Changing a nanobody against a DUF6894 domain-containing protein

The target was a DUF6894 domain-containing protein from Hyphomicrobiales: MPRFHFNVHDGYSKSDHEGTELPDWKAARTEAIRLAGMLILDEAERIAREPDWHMDVADERGLILFRLDLTIVEAPVTQGWR

The starting nanobody, numbered sequentially along its chain, was: QLQLVESGGGLVQAGGSMRLSCAASGTGRFFSEGWHRQAPGKQRELVARIMGGGTYYDDSVKGRFTISRDNTKNTVYLQMNSLKVEDTAVYYCAARVLSRGDGIRLENYWGQGTQVTVSS

The predicted pose of the binder on its target:
């Protein structure tokens, strides 16, 4: 069963060294979306403050198979609001 | 701190059945839970994994083993049917847990293992 590494880029230098064995890249994509959902729930304030929040999913060779990006685009009228 | 405690192992005759339990104590957000096994002189291998309501099995146990979770007891089960001598191994419960702290990471937790011996 191939192994996939779920690397979250949230402003800290952390890597998924262990990885997770899953049957294929489609299963890995589904689980990456689920992990992103868990992080949205738990870490919403950090996500809101990180302009380049994303998750890379890599195989055993280190090849990035897909990337999930979460982007918040604020309208110009909100600049300077507190 | 998360702790995983296996139970249910022992001696069983070939063709028999056995259920392993893995109770988790402590707090954590599970990304994945599963069972691995290590036979004497062999590398530890994945047996079954449960993630977000989905299940994955090694080909050697498909149709014979079933992984399940009881959320109210925070416990993962491995139902093993039609056991074979080659299923003899130490079975380890494992979990990948979402860490809270500076930066998000998946932490690995392992139980101490439970012996399963299948006699002919």
């Amino acid at each position: 069963m191939p192994r996939f590494h779920f690397n979250v880029h949230d402003g800290y230098s952390k890597s998924d060294h262990e990885g997770t064995e899953l049957p294929d890249w489609k299963a890995a994509r589904t689980e990456a979306i689920r992990l992103a959902g868990m992080l949205i729930l738990d870490e919403a304030e950090r996500i809101a403050r990180e302009p380049d929040w994303h998750m890379d999913v890599a195989d055993e060779r280190g090849l990035i198979l897909f990337r999930l990006d979460l982007t918040i685009v604020e309208a110009p009228v909100t600049q300077g609001w507190r | 701190q998360l702790q995983l405690v296996e139970s249910g192992g022992g001696l069983v005759q070939a063709g028999g059945s056995m259920r392993l339990s893995c109770a988790a104590s402590g707090t954590g957000r599970f990304f994945s839970e599963g069972w691995h096994r290590q036979a004497p002189g062999k590398q530890r291998e994945l047996v079954a994994r449960i993630m977000g309501g989905g299940t994955y099995y090694d080909d050697s146990v498909k149709g014979r083993f079933t992984i399940s979770r009881d959320n109210t007891k925070n416990t993962v089960y491995l139902q093993m049917n039609s056991l074979k001598v080659e299923d003899t191994a130490v079975y380890y419960c494992a979990a990948r847990v979402l860490s809270r702290g500076d930066g998000i990471r998946l932490e690995n937790y392992w139980g101490q293992g439970t012996q399963v011996t299948v006699s002919s």

All structures and binding effects described here were predicted by computation, not observed in experiments.

The first step made Y56T and Y57M in the binder's CDR2, and it scored below the starting design, which remained the incumbent. Y56 had rested against target L22 and P23 and hydrogen-bonded to target E31, whereas the short threonine reached only target M1. Position 57 grazed M1 with either side chain, so losing the ring and hydroxyl of Y56 was the likelier cause.

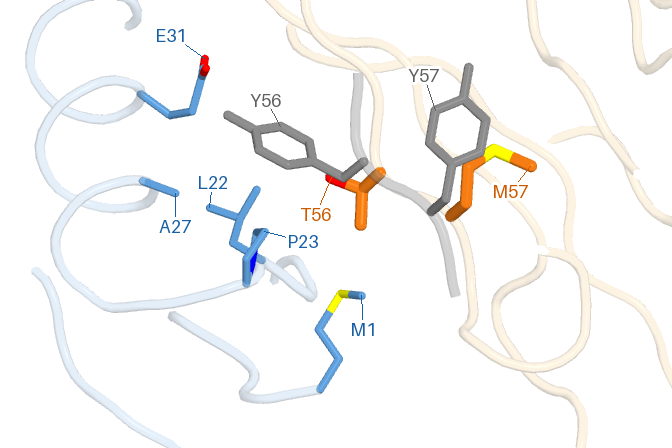
Y56T and Y57M near target M1, L22, P23 and E31, with old side chains gray, new ones orange and target residues blue. In every panel, a dashed line is a polar contact in that particular model; the text goes by what most predictions agree on, which may be fewer bonds.

I104V and N108S, both in CDR3, scored above the starting design and were carried forward. Valine kept the backbone hydrogen bond to target D10 and the contacts with target L39 and E43. Serine hydrogen-bonded to target E18, which asparagine had merely lain against. A small hydroxyl suits a carboxylate, though neither change was tested alone.

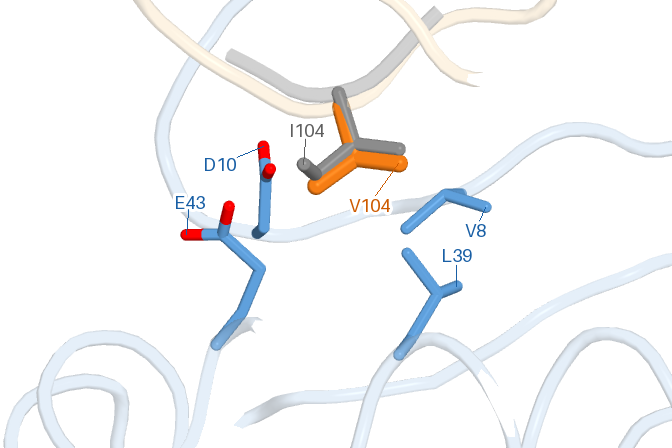
I104V beside target V8, D10, L39 and E43.

Combining D58L with S108K put the design below the new incumbent. Lysine lay against target E18 without forming a salt bridge, and the serine's hydrogen bond was gone. Leucine at 58 gave up only a faint touch on target M1. An opposite charge nearby evidently did not guarantee an ion pair.

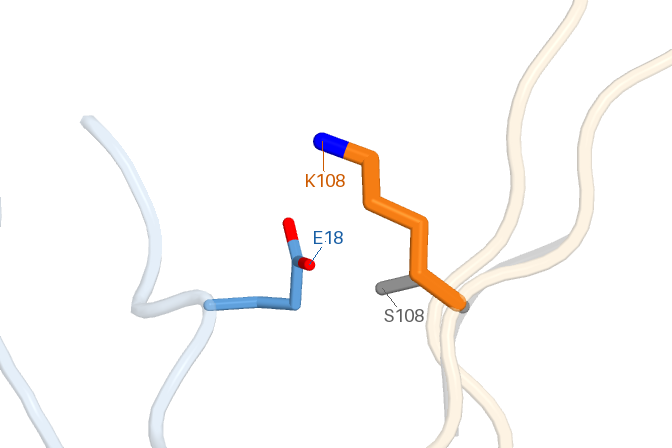
S108K beside target E18.

With R96K and V104I, the design scored level with the incumbent, which stayed. Binder R96 had formed a salt bridge with target D16 and hydrogen bonds to T20 and the G19 backbone. Lysine kept the G19 bond and paired with target E18 instead, plausibly a fair trade. Isoleucine at 104 made the same contacts as valine.

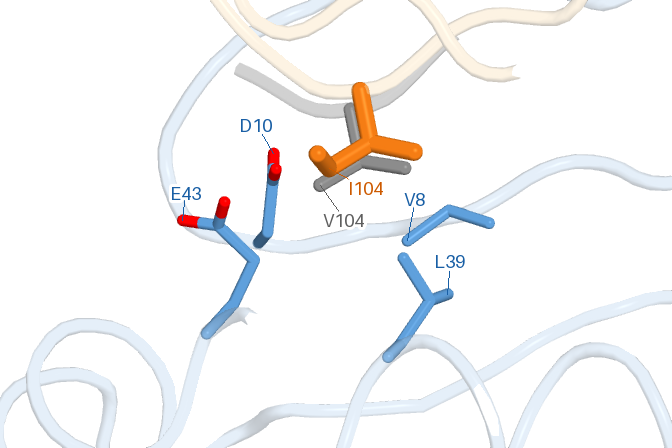
V104I with target V8, D10, L39 and E43.

Y56K with S108D scored far below the incumbent. Lysine at 56 touched target M1 but abandoned the tyrosine's contacts with target L22, P23, A27 and E31. Aspartate at 108 replaced a hydrogen bond to target E18 with a negative charge close to that acid. Both lost packing and repulsion could have contributed.

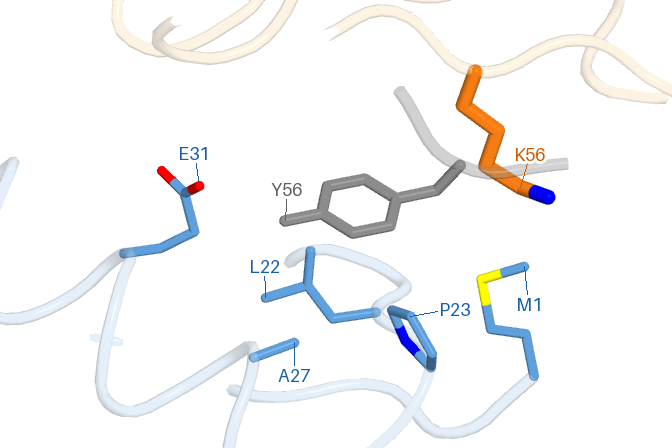
Y56K among target M1, L22, P23, A27 and E31.

The next step, F31E in CDR1 with R105E in CDR3, also scored far below. Binder F31 had nestled against target F6, E31 and L35. Glutamate kept the backbone hydrogen bond to target R34, but lost the hydrophobic contacts and faced the like charge of target E31, whose bond to binder Y56 disappeared. A new salt bridge from binder E105 to target K14 did not make up the difference.

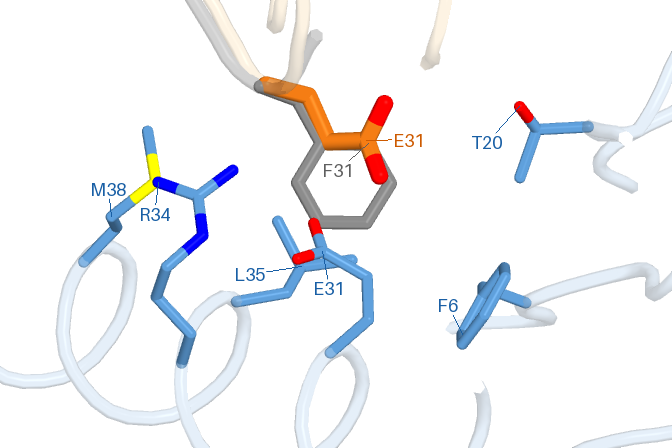
Binder F31E with target F6, E31, R34 and L35.

R29S and V104I together scored about the same as the incumbent and were not kept. Serine gave up the arginine's salt bridge to target D42 and most of its contact with target M38, while isoleucine added contact with target V8. Either that salt bridge mattered little or the two changes offset each other.

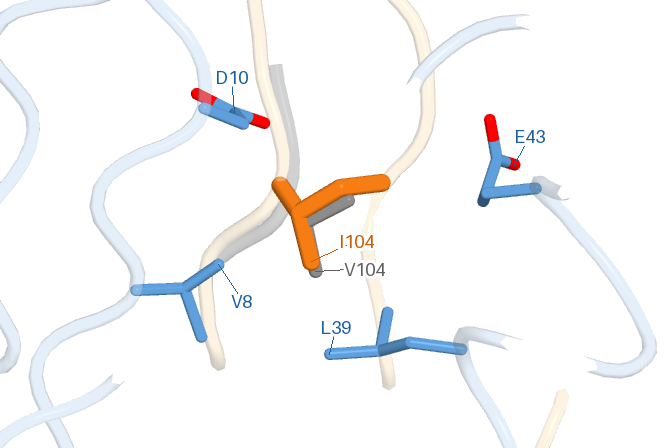
V104I next to target V8, D10, L39 and E43.

Pairing F31L with L106R sent the design far below the incumbent. Leucine at 31 met target M38 in place of F6, E31 and L35, suggesting that hydrophobicity alone could not replace the aromatic ring. Arginine at 106 hydrogen-bonded to the backbone of target F6 and lay against D16, but a charge beside that hydrophobic patch may have carried its own cost.

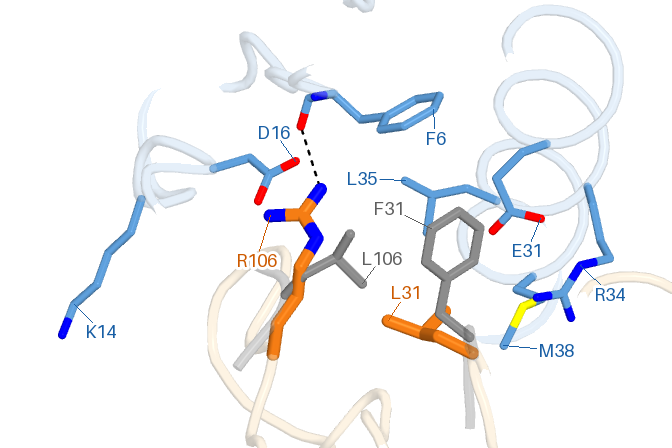
F31L and L106R near target F6, D16, E31, L35 and M38.

R96L and S108E scored far below as well. Leucine could make none of the arginine's polar bonds to target D16, G19 and T20. Glutamate at 108, like aspartate before it, set a negative charge beside target E18. The binder thus lost a positive charge and gained a negative one opposite an acidic loop, a probable mismatch.

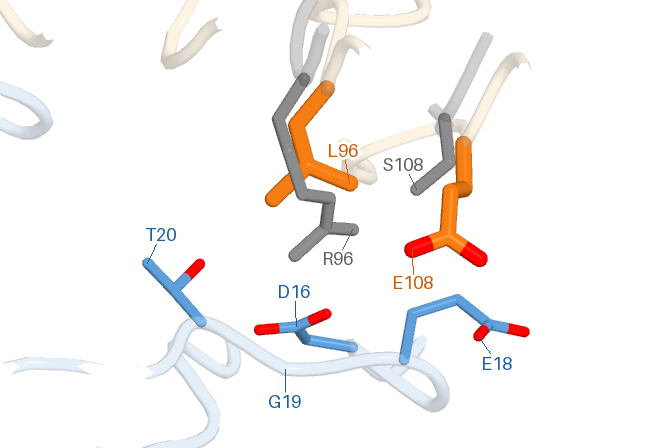
R96L and S108E facing target D16, E18, G19 and T20.

A step carrying R96Y and V104I scored below the incumbent. Tyrosine touched and hydrogen-bonded to target E18, but the bonds to target D16, G19 and T20 were lost. Position 104 kept its contacts, and V104I had already appeared in level steps, so the bulky ring at 96 was the likelier liability.

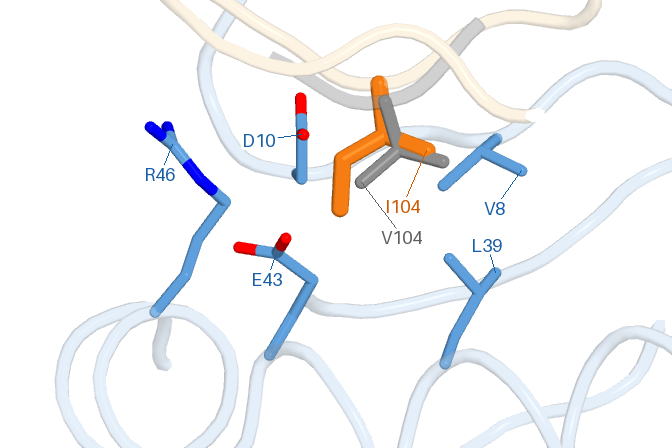
V104I with target V8, D10, L39, E43 and R46.

S99I with S108N scored on a par with the incumbent, which was retained. Asparagine hydrogen-bonded to target E18 this time, as serine had, and position 99 had no lasting contact either way. Elsewhere CDR3 traded partners, gaining contacts with target D42, E43 and R46 while losing ones with target D10 and Y12.

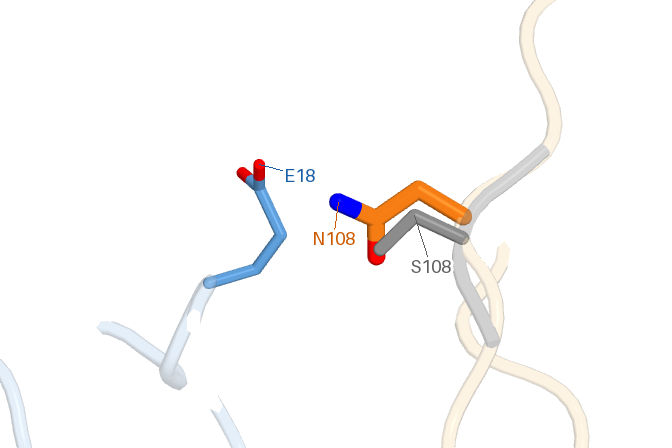
S108N beside target E18.

F31E returned alongside G103H, and the design scored below the incumbent. The binder's glutamate again lost target F6 and L35 and sat close to the like-charged target E31. Histidine at 103 hydrogen-bonded to target D10 and leaned on Y12, where glycine had hardly made contact. That may explain why the drop was smaller than with R105E.

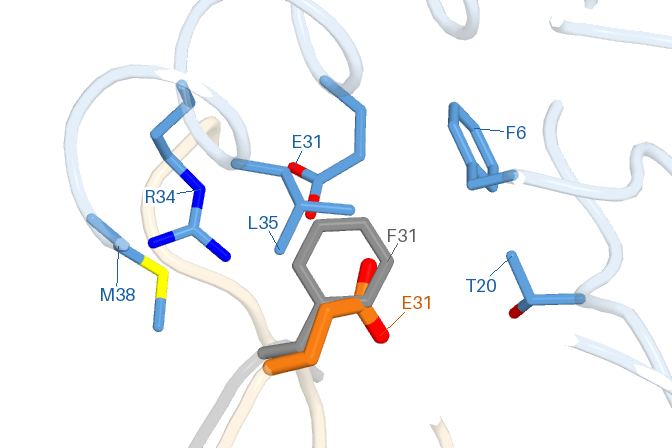
Binder F31E among target F6, E31, R34, L35 and M38.

L98I and R100Y scored above the incumbent, and both were carried forward. R100 had found no steady partner, but tyrosine lay along target helix residues L39, D42 and E43 and hydrogen-bonded to D42. Isoleucine at 98 kept target L35 and M38 while releasing L39. A ring that covers nonpolar surface and offers a hydroxyl to an acid suits this mixed patch, although the gain belonged to the pair.

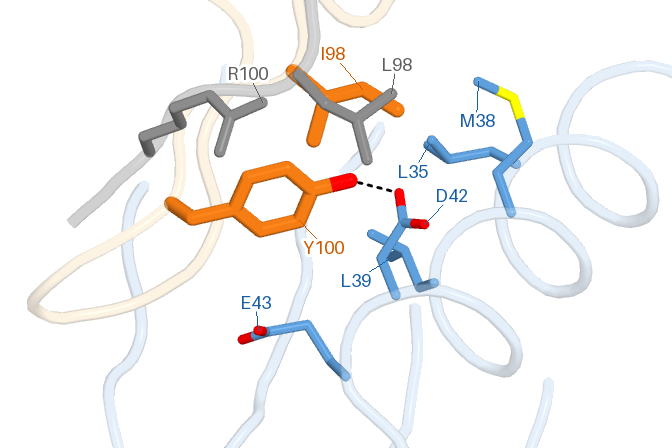
L98I and R100Y against target L35, M38, L39, D42 and E43.

Against this new incumbent, G52D with L106H scored far below. Aspartate pressed against target R34, and histidine, like the earlier arginine at 106, reached target D16 and the F6 backbone. Meanwhile CDR3 lost hydrogen bonds to target K14, G19 and R46, though new bonds formed with target E18 and E31. The new side chains may have displaced the loops, but the contacts gave no clear verdict.

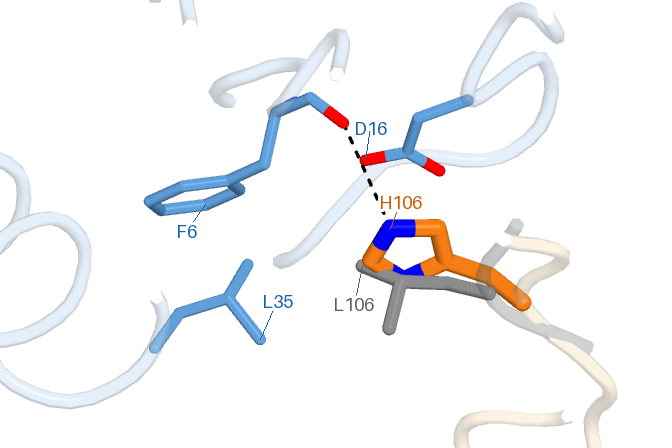
L106H near target F6, D16 and L35.

M51R and G103E likewise landed far below the incumbent. Methionine had rested against target E31; arginine made a salt bridge with it but also approached the positive target R34, and binder F31 lost its contact with target F6. Glutamate at 103 leaned on target Y12. Repulsion at 51 or the loss of a flexible glycine could have outweighed the new ion pair.

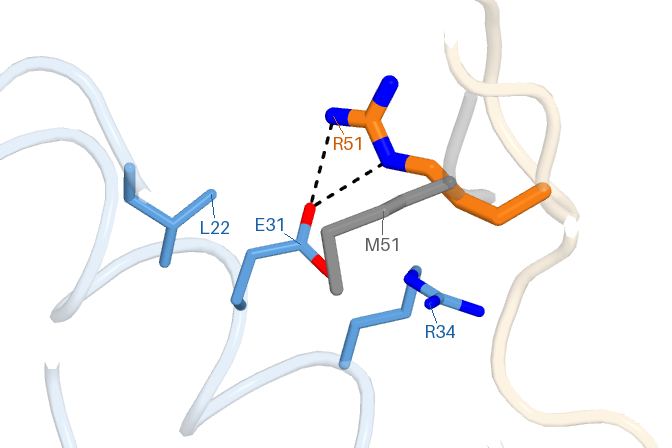
M51R with target L22, E31 and R34.

Tried again on the current incumbent, R96K and V104I scored level and were left behind. Lysine once more swapped target D16 for E18 as its salt-bridge partner. Isoleucine added contact with target E43, while binder Y100 lost target L39, so contacts seemed to be redistributed with little net effect.

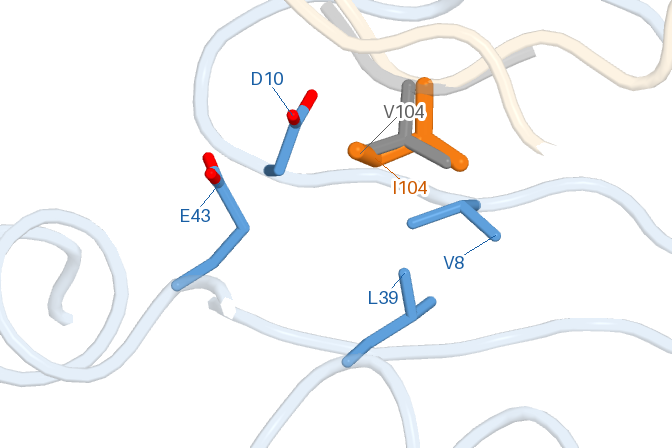
V104I among target V8, D10, L39 and E43.

R96H with D102E also scored about even, leaving the incumbent in place. Glutamate at 102 preserved the contacts with target Y12 and K14. Histidine only brushed target E18, G19 and T20, so the arginine's polar bonds appeared dispensable here, perhaps because binder L106 settled against target F6 and L35.

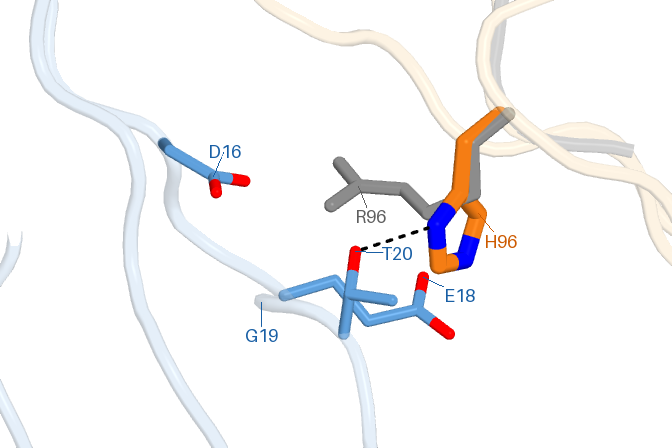
R96H facing target D16, E18, G19 and T20.

With S32G and G103N, the design scored far below the incumbent. Position 32 hardly met the target before or after, and asparagine at 103 gained contact with target Y12. Elsewhere, binder F31, L46 and M51 lost target F6, E21 and E31, respectively. Adding one glycine and removing another may have altered the loop shapes, since the local contacts did not explain the drop.

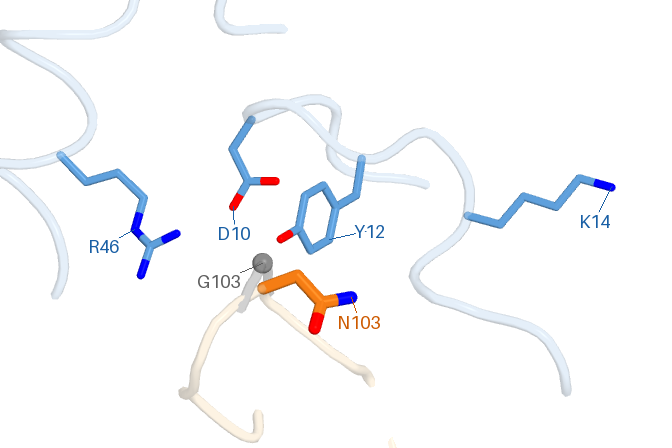
G103N near target D10, Y12, K14 and R46.

G54S and S99I scored above the incumbent and were kept. Serine only grazed target E31, and isoleucine had no lasting target contact, so any benefit was probably indirect. Binder F31 regained its backbone hydrogen bond to target R34 and binder R96 added a salt bridge to target E18, although binder R105 came near the like charge of target K14.

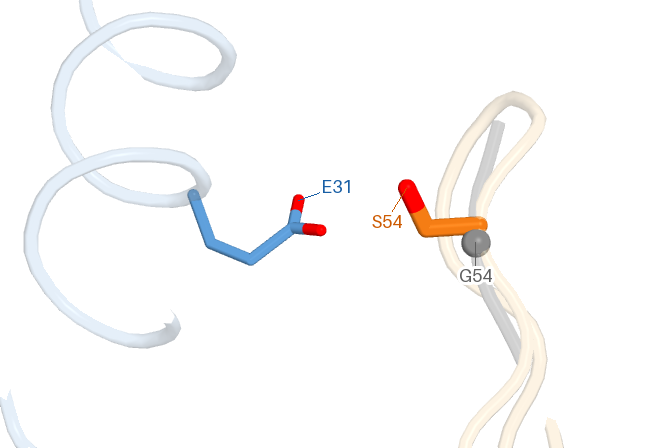
G54S beside target E31.

The best design carried G54S, L98I, S99I, R100Y, I104V and N108S. It scored far above the start, with a confidently predicted interface, and its sequence was: QLQLVESGGGLVQAGGSMRLSCAASGTGRFFSEGWHRQAPGKQRELVARIMGGSTYYDDSVKGRFTISRDNTKNTVYLQMNSLKVEDTAVYYCAARVIIYGDGVRLESYWGQGTQVTVSS

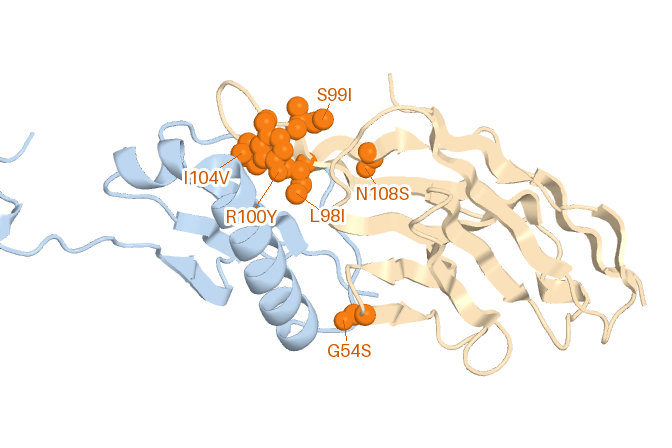
The whole final complex, with the target pale blue, the binder pale orange and side chains that differ from the start as orange spheres.

For this target, the predictions favored a binder with three aromatic anchors: F31 against target F6, E31 and L35; Y56 across target L22, P23 and A27, with a hydrogen bond to E31; and Y100 along target L39, D42 and E43. Aliphatic side chains supported them, with I98 on target L35 and M38, and valine or isoleucine at 104 on target V8 and L39. Opposite the target's acidic D16 and E18, the predictions favored a small neutral hydrogen-bond donor at 108 and arginine or lysine at 96, where histidine also seemed tolerated.

The changes to avoid were less certain, because all came in pairs. Designs scored lower when they replaced binder F31 or Y56, put a charge at 108, used leucine or tyrosine at 96, or put a large polar residue at 106. So did those that altered S32, M51, G52 or G103. New salt bridges alone were a poor guide to predicted binding, which was best when the aromatic anchors stayed seated and no binder acid faced target E18 or E31.